Client: My target is a bacterial ArsR family transcriptional regulator: MKSSLDAIFSALSDPTRRAILGRLAHGKATVAELADPFELSQPAISKHLKVLEQAGLIRSGREATSRPRELEPDALKKISDWIGDYRRFWDQSFDRLDGYLSKVQGYEDDKSGD

My starting antibody Fv is: VH: QVQLQESGPGLVKPSETLSLTCTVSGFSISDNTLHWVRQAPGKGLEWLGVIIKGRLPLYNTPFTSRLTISVDTSKNQFSLKLSSVTAADTAVYYCARSNYDTFDHWGQGTLVTVSS VL: EIVLTQSPDFQSVTPKEKVTITCRASQSVYKLLHWYQQKPDQSPKLLIKHASQLVSGIPSRFSGSGSGTDFTLTINSLEAEDAATYYCQQIFFMPLTFGQGTKLEIK

Predicted complex (target, then binder):
Amino acid sequence: MKSSLDAIFSALSDPTRRAILGRLAHGKATVAELADPFELSQPAISKHLKVLEQAGLIRSGREATSRPRELEPDALKKISDWIGDYRRFWDQSFDRLDGYLSKVQGYEDDKSGD
Amino acid sequence: QVQLQESGPGLVKPSETLSLTCTVSGFSISDNTLHWVRQAPGKGLEWLGVIIKGRLPLYNTPFTSRLTISVDTSKNQFSLKLSSVTAADTAVYYCARSNYDTFDHWGQGTLVTVSS
Amino acid sequence: EIVLTQSPDFQSVTPKEKVTITCRASQSVYKLLHWYQQKPDQSPKLLIKHASQLVSGIPSRFSGSGSGTDFTLTINSLEAEDAATYYCQQIFFMPLTFGQGTKLEIK
Repeated sequence: MKSSLDAIFSALSDPTRRAILGRLAHGKATVAELADPFELSQPAISKHLKVLEQAGLIRSGREATSRPRELEPDALKKISDWIGDYRRFWDQSFDRLDGYLSKVQGYEDDKSGD
Repeated sequence: QVQLQESGPGLVKPSETLSLTCTVSGFSISDNTLHWVRQAPGKGLEWLGVIIKGRLPLYNTPFTSRLTISVDTSKNQFSLKLSSVTAADTAVYYCARSNYDTFDHWGQGTLVTVSS
Repeated sequence: EIVLTQSPDFQSVTPKEKVTITCRASQSVYKLLHWYQQKPDQSPKLLIKHASQLVSGIPSRFSGSGSGTDFTLTINSLEAEDAATYYCQQIFFMPLTFGQGTKLEIK
């Protein structure tokens, strides 16, 4: 299932879901393995995991009798790409200085970020 | 059973590439999460990076330009290459397996000295 | 990066006494914190997982507590073999980080 960007941001608007996702970024975990360290009941963890899974941010696996969850990197790439479109806003401070020096030397229009 | 063993040269010259191999047994790299950790003499533990299920390497930020973690599943090995080394890279290097979020098995460690 | 600050850096202790080591995180790590013991020339050994869960095979004189930013490792009746360096590790968010270590020596 392909997630929409809206679904991804909605899933990540909750600080607990962001924390759970941070933990899953470096290793899989079952509902039981997340419940204790996050100080939440297994039904509460399961509800958070369902929201993350429906947004495509995690997937379920199988290991014998357990269903560990793990990060789905393709969904994070969508966020990274969207934020990447806006990184030029922050990079303008250095590009503006470089562009100024270029304009003084050669009267160039705009060379920043490209 | 489950074992990890580091190997590689104990001495590396500055500006060269440090290259280590961890040979594993008792488990499949493609089903597991494996880490590199180092410890400079008399200092604490420093996490270098991880490779998840033999596919996804993630590196500690200071090392992203110098560090490569790779896998050879046919040999049950995963490797570390750290380029452009200096004396600050002198350390005992450990490979370790994590089971979910605990480092449950460690290699014995191998000292690498960077010396001119 | 989440910084873990241990206290004290070093402690000389008498056998049979209670020892307390603290670890403070620069931001909440929930209970996603482990404690390791490292003896000279050995790899680290896991003692406590998830702040307070004693690992199988570890003596019951070891215990852990805390959540959020403040964590404590306790050795209730110190034995000679407990002379070692102790590290906390957070496993909440990458990069994974360790405290700077607490070295215990026997008087």

How does it sit?

Consultant: All structures and outcomes here are computed predictions, not assay results. Numbering is sequential along each chain; antibody residues are marked heavy or light, and the rest are the target's.

Light Y30, K31 and L32 cover a patch around target P37 and F38. Heavy I52 and light I91, M94 and L96 surround target H26. Heavy D101 and K53 form salt bridges with target R23 and E70, respectively. This is our first template, the best design so far, against which each mutant is judged.

Client: What about heavy T33V? That CDR-H1 threonine only grazes target H26.

Consultant: It is predicted to be neutral, so the template stays. Valine also just brushes H26, suggesting the hydroxyl contributes little in this pose.

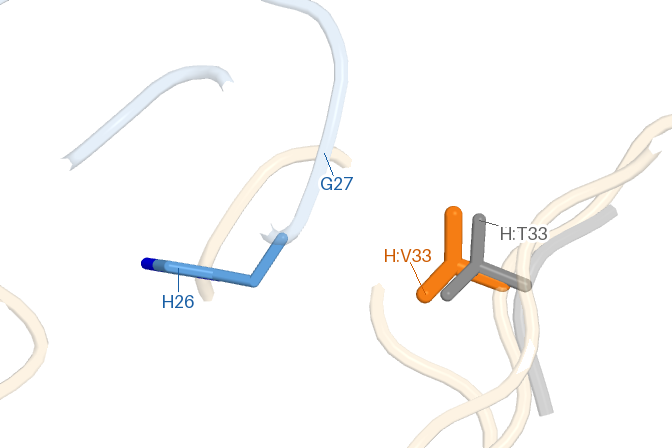
Heavy T33V near target H26 and G27, with the old side chain gray, the new orange and the target blue. In every panel, a dashed line is a polar contact in that particular model; the text counts only contacts that most of the models share.

Client: And light I91Y, in CDR-L3, where the backbone hydrogen-bonds to target H26?

Consultant: This mutant is expected to be a weaker binder. Its pose is uncertain, so crowding by the larger ring is only a guess.

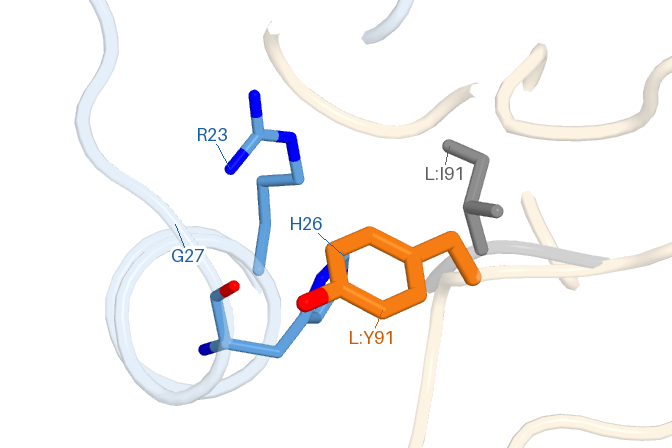
Light I91Y, overlaid on the template's pose, with target R23, H26 and G27.

Client: Light L32, in CDR-L1, rests against target R23, P37 and F38. What does L32V do?

Consultant: It is expected to reduce affinity. No reliable pose emerges, but the shorter valine may not reach across that patch.

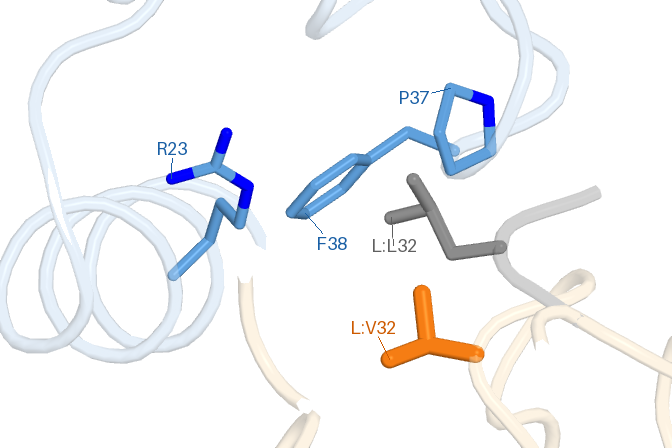
Light L32V with target R23, P37 and F38.

Client: Light F92H? This CDR-L3 phenylalanine touches target A19 and shares a backbone hydrogen bond with R23.

Consultant: That is predicted to be deleterious. The mutant cannot be placed confidently; perhaps polar histidine suits the nonpolar surface poorly.

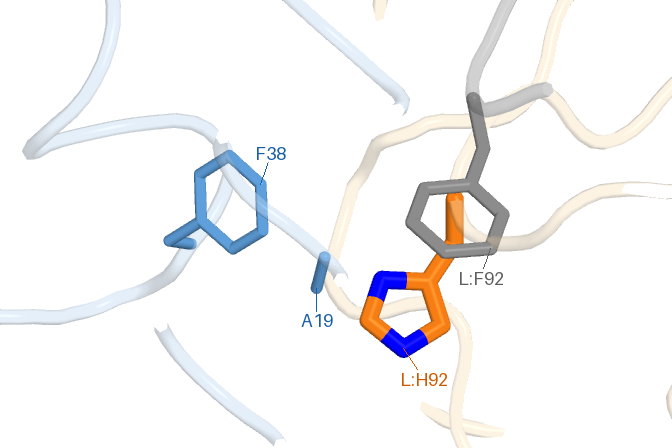
Light F92H with target A19 and F38.

Client: Heavy I52, in CDR-H2, leans on target H26. How does I52Y fare?

Consultant: Weaker binding is expected. Tyrosine may be too bulky, though there is no dependable structure to show it.

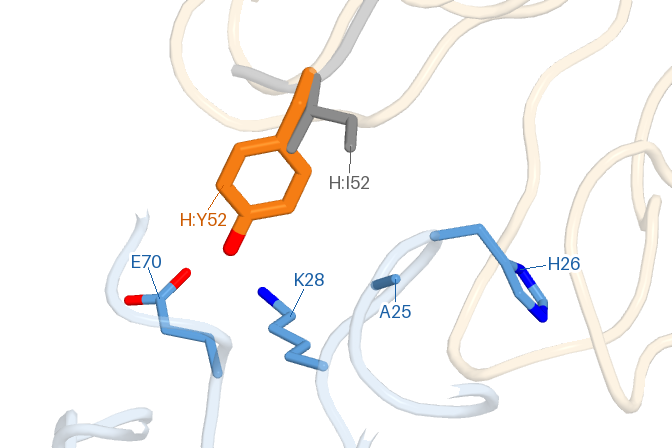
Heavy I52Y, overlaid on the template's pose, with target A25, H26, K28 and E70.

Client: And light Q53E, where the CDR-L2 glutamine hydrogen-bonds to target D36?

Consultant: It is predicted to be neutral and is not kept. Glutamate puts a like charge beside D36, but the pose shifts, and new heavy-chain contacts with target A25 may compensate.

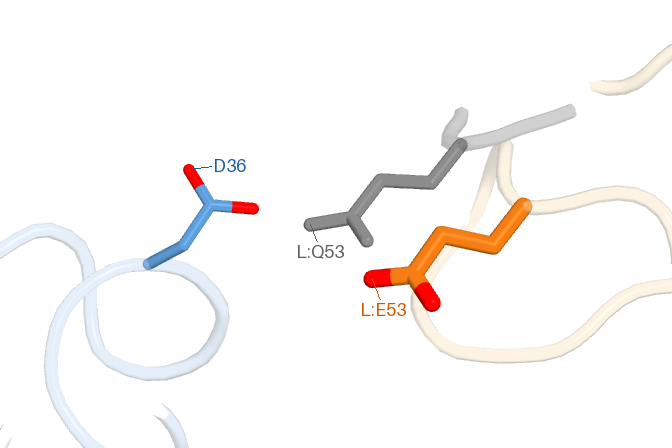
Light Q53E with target D36.

Client: Light K31N? The CDR-L1 lysine lies against target P37 and E39, with a backbone hydrogen bond to P37.

Consultant: The substitution is predicted to be deleterious. The pose is unresolved, but asparagine may lack the length for lysine's packing.

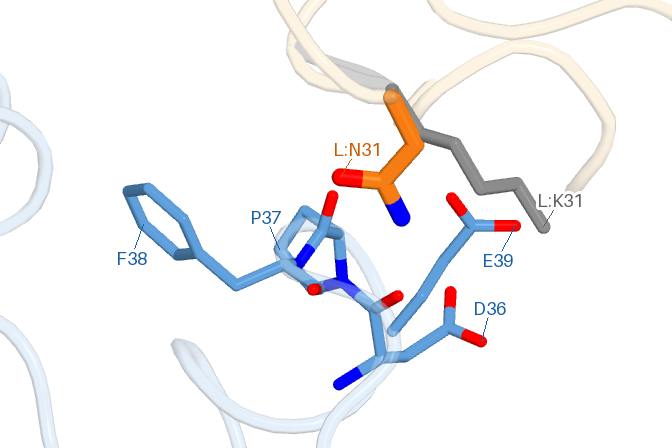
Light K31N, overlaid on the template's pose, with target D36 through E39.

Client: Heavy Y100, in CDR-H3, contacts target K28, A29 and E33 and hydrogen-bonds to E63. What about Y100K?

Consultant: It is expected to enhance affinity, and this mutant becomes the template. Lysine makes a salt bridge with target E33 and a backbone hydrogen bond with H26. The pose shifts, letting heavy T33 bond to the backbone of target A25, while some light-chain contacts go. Both the charge pairing and the new seating may contribute.

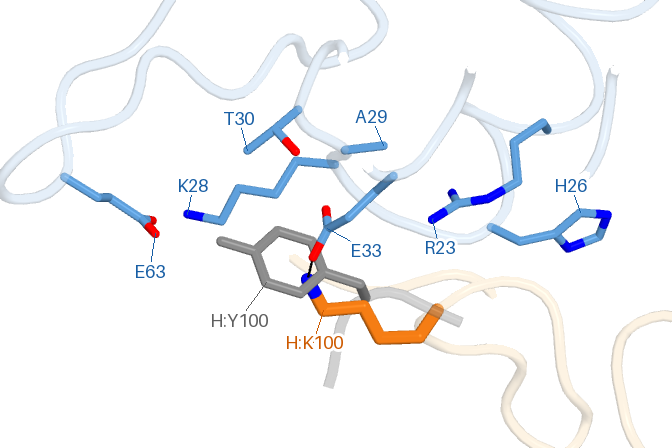
Heavy Y100K with target H26, K28, A29, E33 and E63.

Client: Light F92 now sits against target A19 and F38. What does F92L do?

Consultant: It is predicted to be beneficial and is carried forward. Leucine keeps both contacts and adds packing against target R23. Taken with histidine's result on the earlier template, this suggests the site wants a nonpolar side chain but needs no ring.

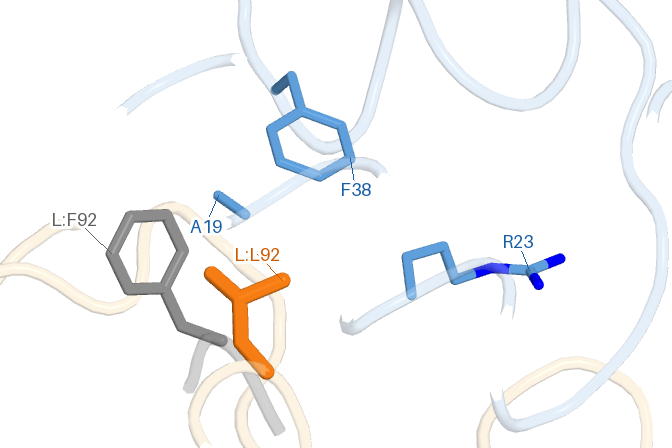
Light F92L with target A19, R23 and F38.

Client: What of heavy T33V on this template, where threonine touches target A25 and bonds to its backbone?

Consultant: Here it is expected to reduce affinity. Valine cannot make that bond and only skims A25 and H26. The hydroxyl seems to matter now that the pose gives it a partner.

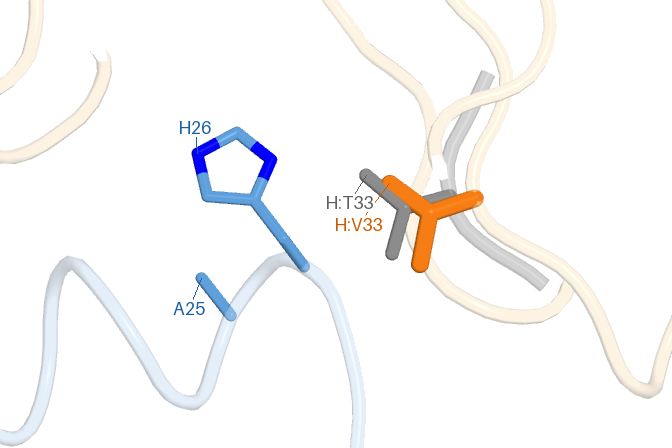
Heavy T33V with target A25 and H26.

Client: And heavy P57T? That CDR-H2 proline has no consistent target contact.

Consultant: The mutant is expected to be a stronger binder and becomes the template. Threonine makes no steady contact either, though light Y30 regains target A19. The local contacts don't explain the gain; altered loop flexibility is one possibility.

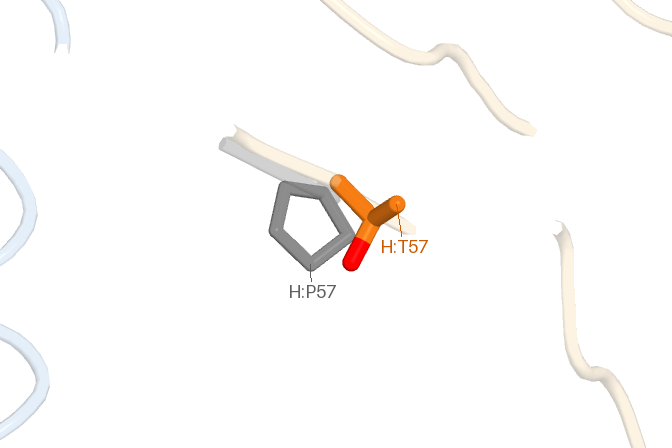
Heavy P57T, with no target residue near enough to draw.

Client: With that in place, how about heavy T33V? Threonine still bonds to the backbone of target A25.

Consultant: It is again predicted to be deleterious. Valine now presses against target H26, which apparently cannot replace the hydrogen bond.

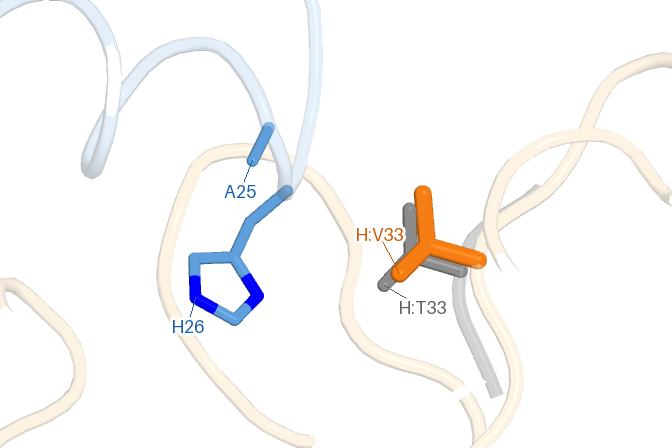
Heavy T33V beside target A25 and H26.

Client: Then heavy T33N, swapping that same hydroxyl for an amide?

Consultant: This is expected to be a far weaker binder. Asparagine bonds to the backbones of target A25 and H26, yet heavy I52 and K53 lose their contacts around target L71 and P73. Hydrogen bonding alone seems insufficient; threonine's shape may let CDR-H2 stay seated.

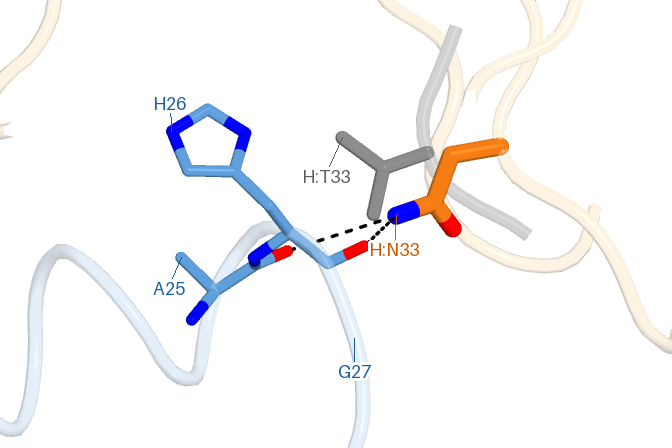
Heavy T33N with target A25, H26 and G27.

Client: Heavy S98, in CDR-H3, touches and hydrogen-bonds to target H26. What about S98D?

Consultant: Reduced affinity is expected. Aspartate keeps both interactions, but those same CDR-H2 contacts disappear. Its extra size or charge may be hard to accommodate.

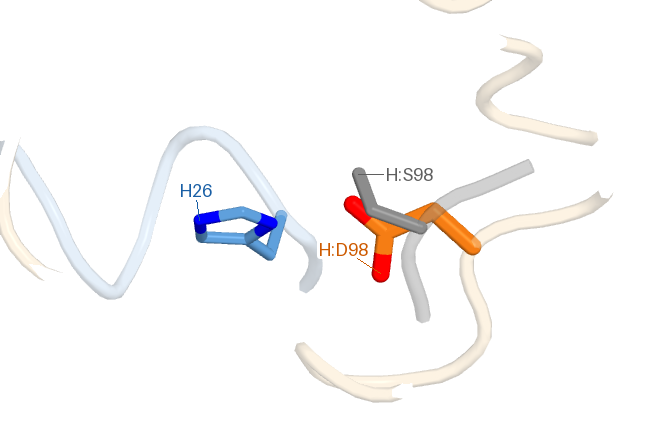
Heavy S98D with target H26.

Client: Heavy L56Y? The CDR-H2 leucine lies on target P73 and L76.

Consultant: It is predicted to be deleterious. Tyrosine retains only P73, and heavy-chain bonds to target A25 and L71 vanish. Leucine probably fits this nonpolar patch more closely.

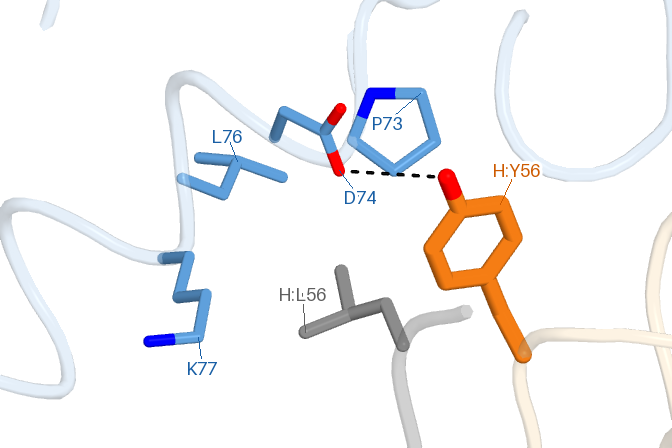
Heavy L56Y with target P73, D74, L76 and K77.

Client: And heavy S98Y, replacing the serine bonded to target H26?

Consultant: It is expected to reduce affinity greatly. Tyrosine holds H26 and reaches G27, and the light chain gains contacts, but the heavy chain loses its bonds to target A25 and L71. The ring may wedge that side away.

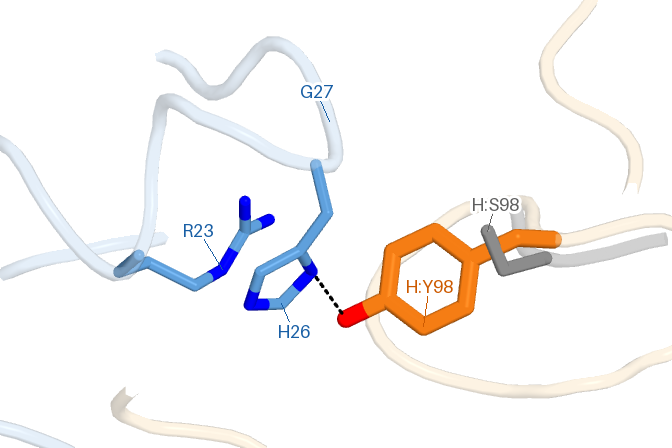
Heavy S98Y with target R23, H26 and G27, the template overlaid on the mutant's pose.

Client: Which design comes out best?

Consultant: The one with heavy P57T/Y100K and light F92L. It is expected to be a far stronger binder than the start, with moderate confidence in its modelled interface. Its sequence is: VH: QVQLQESGPGLVKPSETLSLTCTVSGFSISDNTLHWVRQAPGKGLEWLGVIIKGRLTLYNTPFTSRLTISVDTSKNQFSLKLSSVTAADTAVYYCARSNKDTFDHWGQGTLVTVSS VL: EIVLTQSPDFQSVTPKEKVTITCRASQSVYKLLHWYQQKPDQSPKLLIKHASQLVSGIPSRFSGSGSGTDFTLTINSLEAEDAATYYCQQILFMPLTFGQGTKLEIK

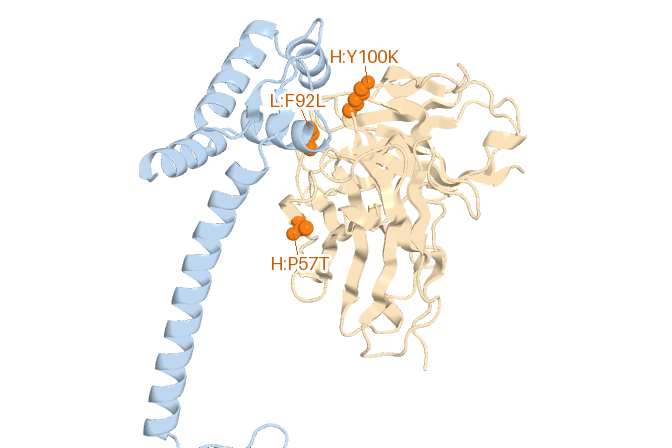
The final complex, target pale blue and antibody pale orange, with substituted side chains as orange spheres.

Client: So what does this target want?

Consultant: Around target A25 and H26, the predictions favor small hydroxyl side chains, heavy T33 and S98, along with aliphatic light I91 and L96. They favor nonpolar packing by light Y30, L32 and L92 across target A19, P37 and F38, with the long light K31 alongside, and by heavy I52 and L56 across target L71, P73 and L76. Heavy D101, K53 and R55 supply opposite charges for target R23, E70 and D74.

Lysine is preferred to tyrosine at heavy 100, although only its backbone bond to target H26 persists in the final model. Threonine is preferred to proline at heavy 57, seemingly indirectly.

Avoid tyrosine at heavy 52, 56 or 98 or light 91, shorter replacements at light 31 or 32, histidine at light 92, aspartate at heavy 98, and valine or asparagine at heavy 33. The predictions do not reward extra contacts near target H26 when CDR-H2 loses its hold around target L71.